The target is 8-oxo-dGTP diphosphatase from Pseudomonadota.

Target sequence: MGQNKVVAAIIKKNNLFLIVQRNRNKHLGLKWEFPGGKVLSNETSKEALIREIKEELNVTINVQEKIAEEKYKDDKIDIVLHYFLCTLQNGSMVLNEHENFAWVKKKDFNKYNFAEGDGNILSLL

Starting minibinder: SPERFEFARGLRAELERARNDDEAFDTAERFMRELRARFGSESDPDFRRLQRAASQITQRKLAQ

All structures and changes in binding described here come from computation, not experiment.

Step 1 is R48E in binder helix 3. The starting design has no reliable pose, so R48 has no assignable partners. Predicted affinity decreases. The variant has no reliable pose either, leaving the charge reversal uninterpretable.

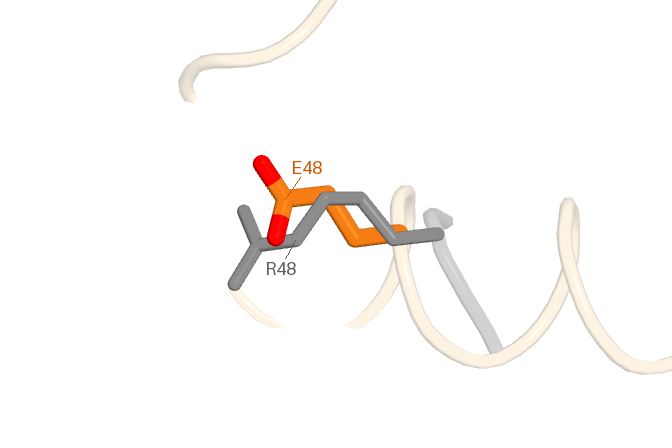
R48E, with the old binder laid onto the new pose and no target residue close enough to draw; close-ups show old side chains gray, new ones orange and target residues blue. These views use one predicted model apiece and draw its polar contacts as dashes; only those that persist from model to model count as bonds in the text.

Step 2 pairs R36Y in helix 2 with Q59D in helix 3, again without known contacts. The pair is predicted to bind worse, and its placement stays uncertain.

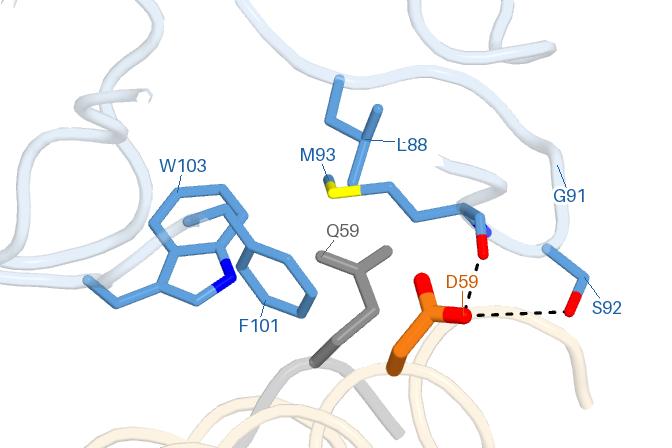
Q59D with target S92, M93, F101 and W103.

Step 3, T58I, makes a helix 3 residue with no established partner more hydrophobic. Predicted affinity decreases, and no trustworthy interface appears to explain why.

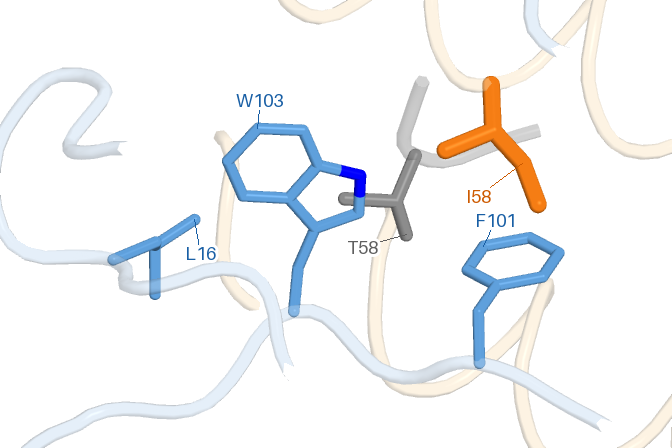
T58I with target L16, F101 and W103.

Step 4 combines E42K in a loop with L62F in helix 3, both without defined contacts. This is predicted to bind worse. The pose remains unresolved, so neither edit can be singled out.

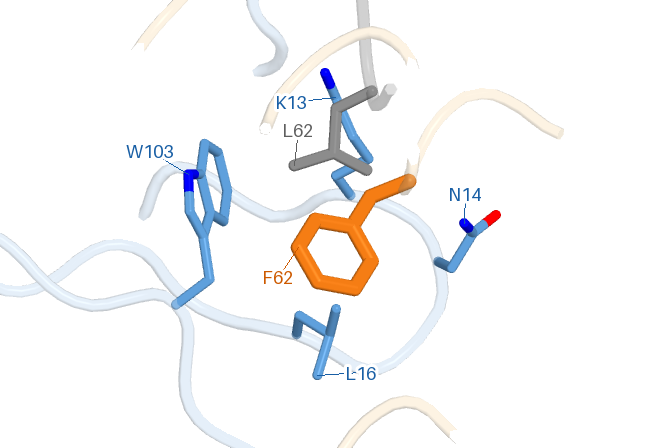
L62F with target K13, N14, L16 and W103.

Step 5 tries D26Q in helix 2 and Q56R in helix 3, whose partners are likewise unknown. Predicted affinity decreases, with no dependable structure to suggest a cause.

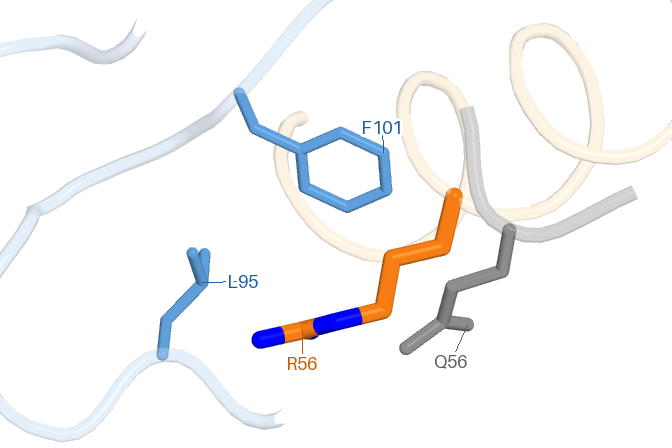
Q56R with target L95 and F101.

Step 6 neutralizes the still unplaced loop glutamate with E42N. It is predicted to bind worse, and the docking remains ambiguous.

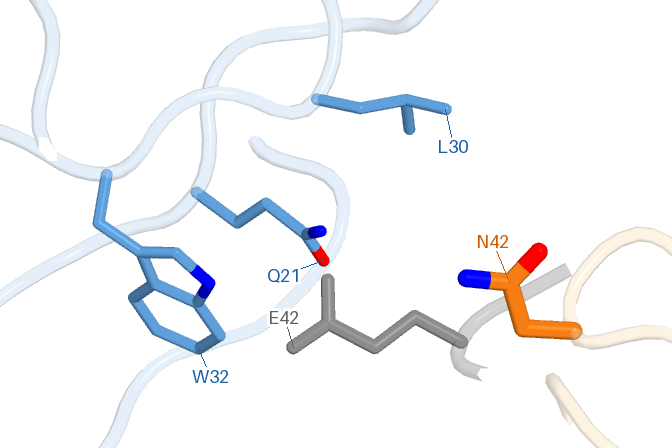
E42N with target Q21, L30 and W32.

Step 7 is F25L in helix 2, where the phenylalanine has no assigned contacts. Predicted affinity decreases and there is no convincing pose, so the starting design remains the incumbent.

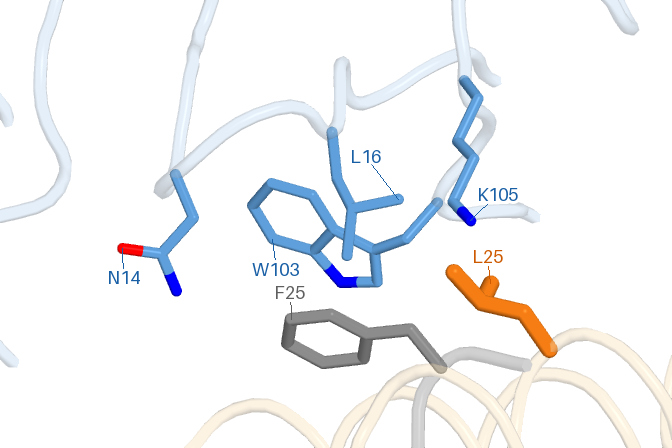
F25L with target N14, L16, W103 and K105.

Step 8 changes the same phenylalanine with F25H. Predicted affinity increases sharply, and this becomes the incumbent. A defined pose emerges, with H25 lying against target L16, V104 and K105 and hydrogen bonding to target D108. Histidine probably suits this partly hydrophobic, partly charged patch because its ring can both pack and hydrogen bond, whereas phenylalanine and leucine side chains can only pack.

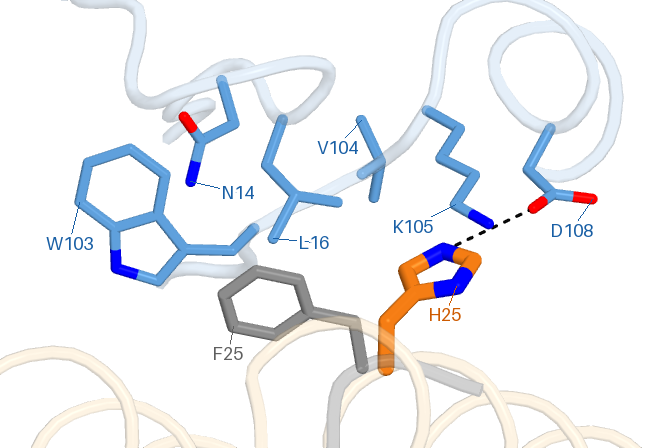
F25H with target L16, V104, K105 and D108.

Step 9 combines M32F, R48Q and Q51N. Binder M32 grazes target Y112. R48 packs and forms a salt bridge with target E99, makes a backbone hydrogen bond with N100, and lies near the like-charged R24. Q51 touches target W32 and N100, hydrogen bonding to the latter.

The variant is predicted to bind much worse. F32 packs against Y112 and Q48 hydrogen bonds to target Q21 and N100, but the salt bridge is gone and the shorter N51 only touches N100. These losses may outweigh the gains, though the edits cannot be separated.

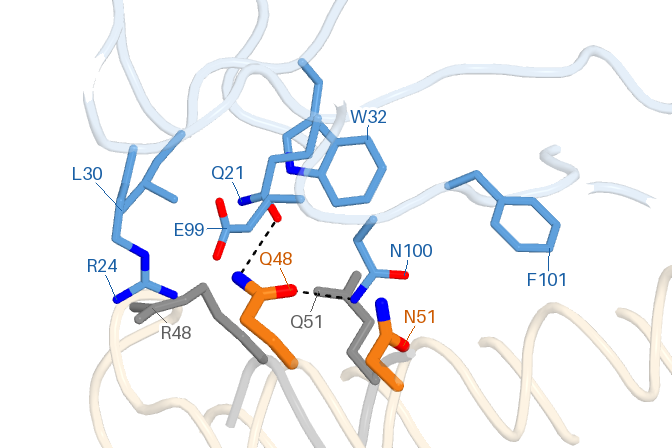
R48Q and Q51N with target Q21, R24, W32, E99 and N100.

Step 10 is E29I in helix 2. The glutamate hydrogen bonds to target Y112 and presses against D108, another acid. The edit is predicted to bind better and is kept. I29 packs against target D108, K111 and Y112. Removing charge repulsion while adding nonpolar contact likely more than repays the lost hydrogen bond.

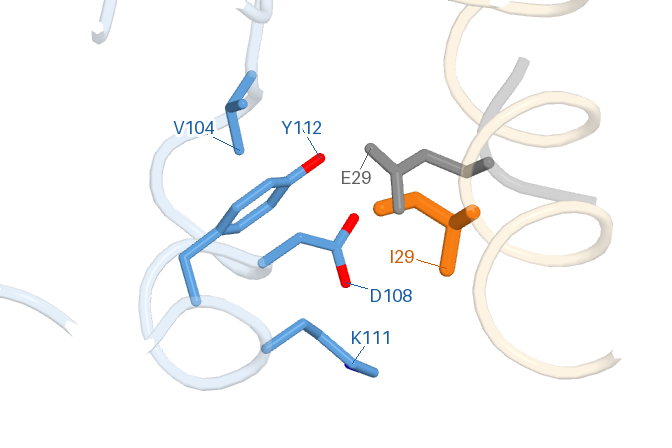
E29I with target V104, D108, K111 and Y112.

Step 11 is R52L in helix 3, replacing an arginine that touches target L95 and N100 and hydrogen bonds to the E99 backbone. Predicted affinity increases, giving a new incumbent. L52 rests against target N100 and F101. A compact, helix-friendly hydrophobe plausibly suits that aromatic surface better than a long, flexible cation.

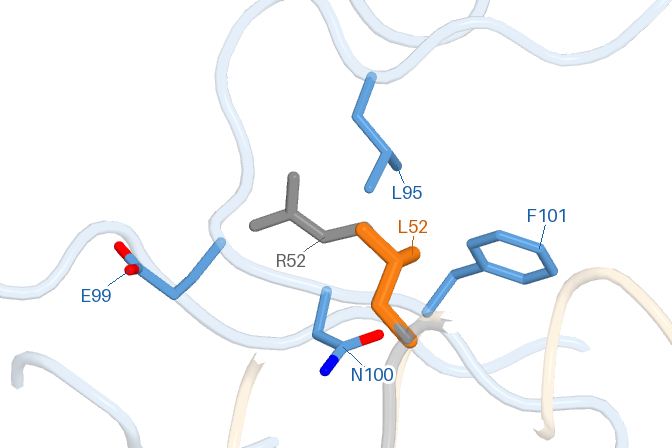
R52L with target L95, E99, N100 and F101.

Step 12 makes D22W, E42H and S55V. Binder D22 has a salt bridge with target K105, E42 hydrogen bonds to target Q21 and W32, and S55 sits against F101 and hydrogen bonds to its backbone. Predicted affinity decreases steeply, and the pose becomes unreliable. Disturbing polar anchors across the interface is a likely cause, but no individual edit is isolated.

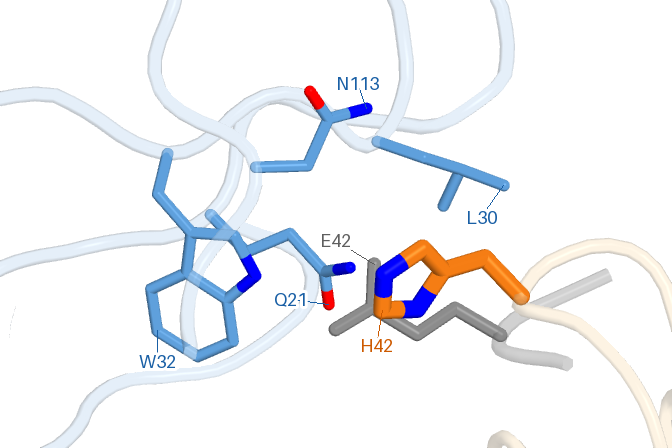
E42H with target Q21, L30 and W32, the variant laid onto the earlier design's pose.

Step 13 is Q51H, at a helix 3 glutamine now resting against target W32. It is predicted to bind worse. H51 touches target W32 and N100, and binder D26 gains a salt bridge with target K107, so the contacts do not explain the decline.

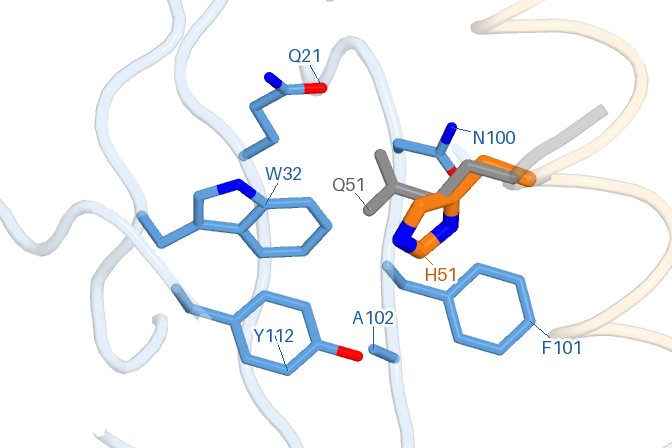
Q51H with target W32 and N100.

Step 14 is R48Y alone, replacing the arginine that pairs with target E99 and makes a backbone hydrogen bond with N100. Predicted affinity decreases. Y48 still packs against E99 and hydrogen bonds to its backbone, but both of those earlier bonds vanish, as does binder E42's bond to target W32. Together with step 9, this suggests that positive charge is useful here despite the nearby target R24.

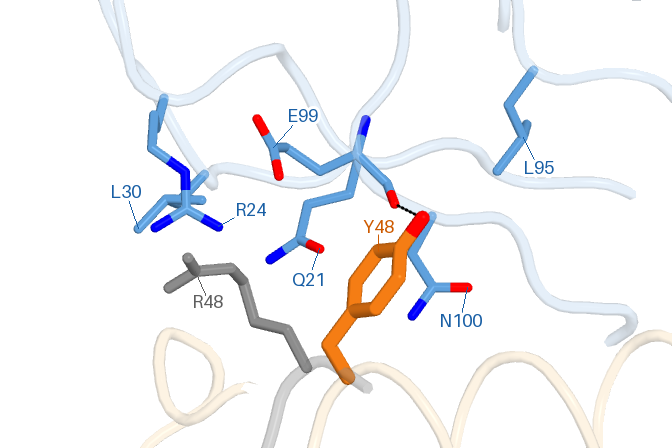
R48Y with target R24, E99 and N100.

Step 15, L52P, replaces the leucine lying against target N100 and F101. The design is predicted to bind far worse and loses its defined pose. Proline lacks the backbone NH that a helix needs, so it probably distorts helix 3.

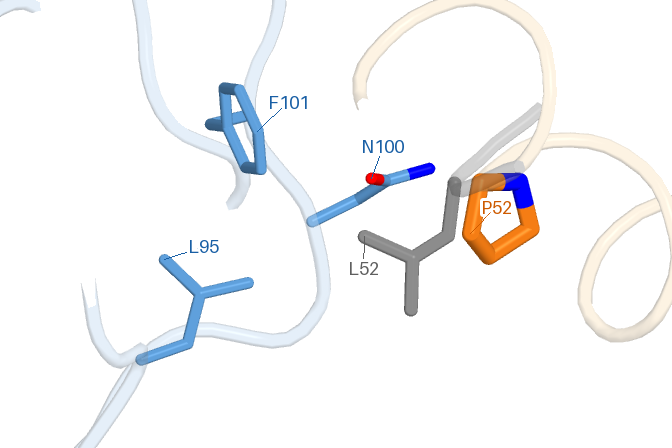
L52P with target L95, N100 and F101.

Step 16 pairs M32R with T58V. Binder M32 now packs against target K111 and Y112, while T58 only brushes L16 and W103. Predicted affinity increases, and both edits carry forward. R32 keeps the Y112 contact and hydrogen bonds to the K111 backbone, while V58 packs against W103. The arginine's reach and the valine's nonpolar surface could each contribute.

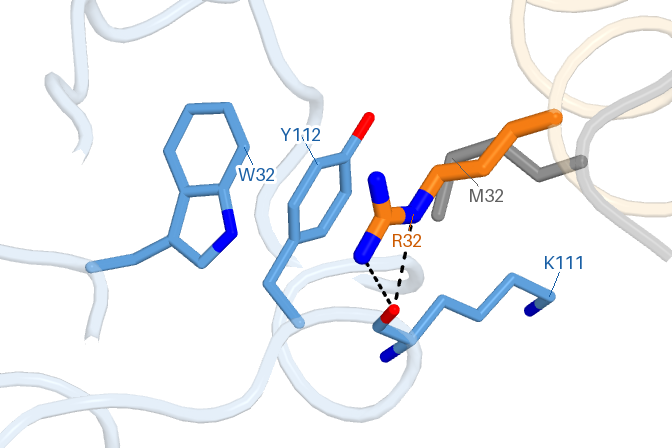
M32R with target W32, K111 and Y112.

Step 17 combines D22V, R36N and E42W. Binder D22 pairs with target K105 and hydrogen bonds to N15, R36 bonds to the K111 backbone, and E42 bonds to target Q21 and W32, also packing against the latter.

A large decrease in predicted affinity follows. V22 hardly reaches K105, N36 has no stable partner, and W42 packs against target Q21 and L30 without the hydrogen bonds. Binder R32 also loses its contacts. As in step 12, giving up several polar interactions together appears costly.

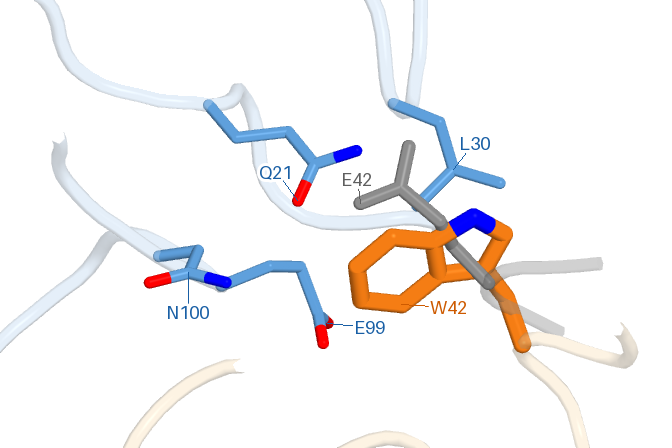
E42W with target Q21 and L30, the old binder laid onto the new pose.

Step 18 makes G10R in helix 1, plus Q59E and A63L in helix 3. G10 and A63 have no persistent target contacts, while Q59 touches target F101 and hydrogen bonds to W103. The combination is predicted to bind better and becomes the incumbent.

E59 keeps those interactions, adds packing against target S92, M93 and W103, and hydrogen bonds to the M93 backbone. L63 reaches target K13 and S92. This broader footprint may explain the gain, even though binder H25 loses its bond to D108. R10 stays off the interface but could stabilize its helix relative to glycine, so the credit cannot be divided.

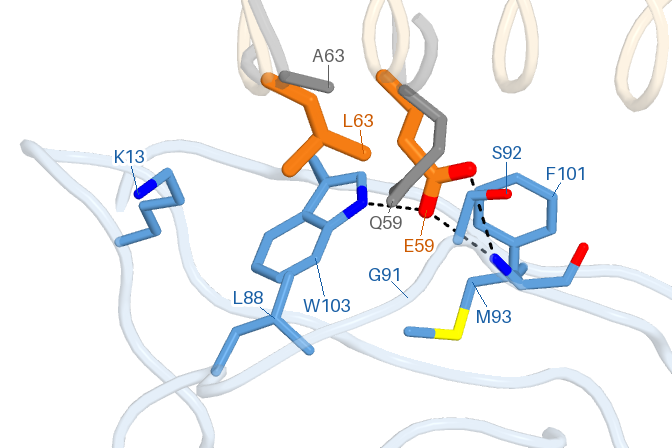
Q59E and A63L with target K13, S92, M93, F101 and W103.

Step 19 is L62F alone, at a leucine nestled among target K13, N14, L16 and W103. Predicted affinity decreases. F62 holds no lasting contact, and neighboring binder E59 loses its hydrogen bond to W103. The larger, rigid ring apparently does not fit where leucine does.

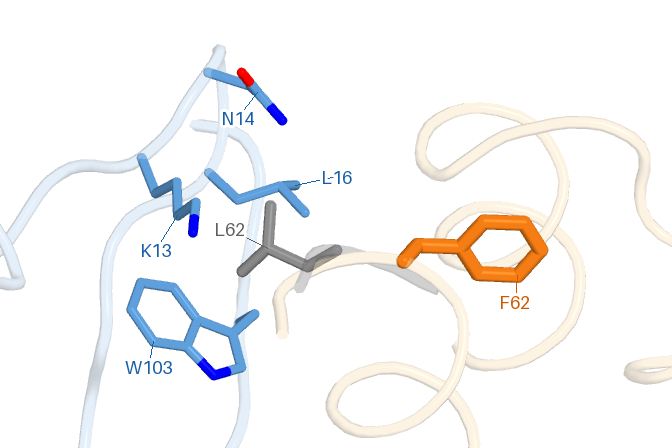
L62F with target K13, N14, L16 and W103.

The best design is the incumbent from step 18, carrying G10R, F25H, E29I, M32R, R52L, T58V, Q59E and A63L. It has a well-defined modelled interface and is predicted to bind far better than the start.

Final sequence: SPERFEFARRLRAELERARNDDEAHDTAIRFRRELRARFGSESDPDFRRLQLAASQIVERKLLQ

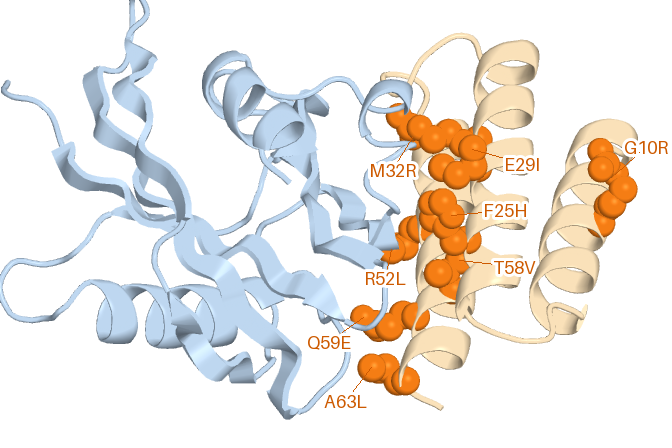
The final complex, with the target pale blue, the binder pale orange and side chains that differ from the start as orange spheres.

For this target, the predictions favor binding through helices 2 and 3 and the loop between them. On helix 2, the clearest preference is histidine at 25, which packs against target L16, V104, K105 and D108 and ends up hydrogen bonding to the K105 backbone. Position 29 favors a hydrophobe such as isoleucine over an acid beside target D108.

On helix 3, the predictions favor arginine at 48 for target E99, glutamine at 51 near N100, leucine at 52 against F101, and leucine at 62 beside L16 and W103.

Other preferences are less certain because they rest on combined edits. These include binder D22 for target K105, R32 for K111 and Y112, E42 for Q21 and W32, and S55 for the F101 backbone. The same caution applies to binder V58, whose W103 contact does not persist in the final model, and to E59 and L63 near target S92.

The predictions argue against proline at 52, against aromatic replacements at 48, 51 and 62, and against trading several salt bridges and hydrogen bonds for hydrophobic bulk.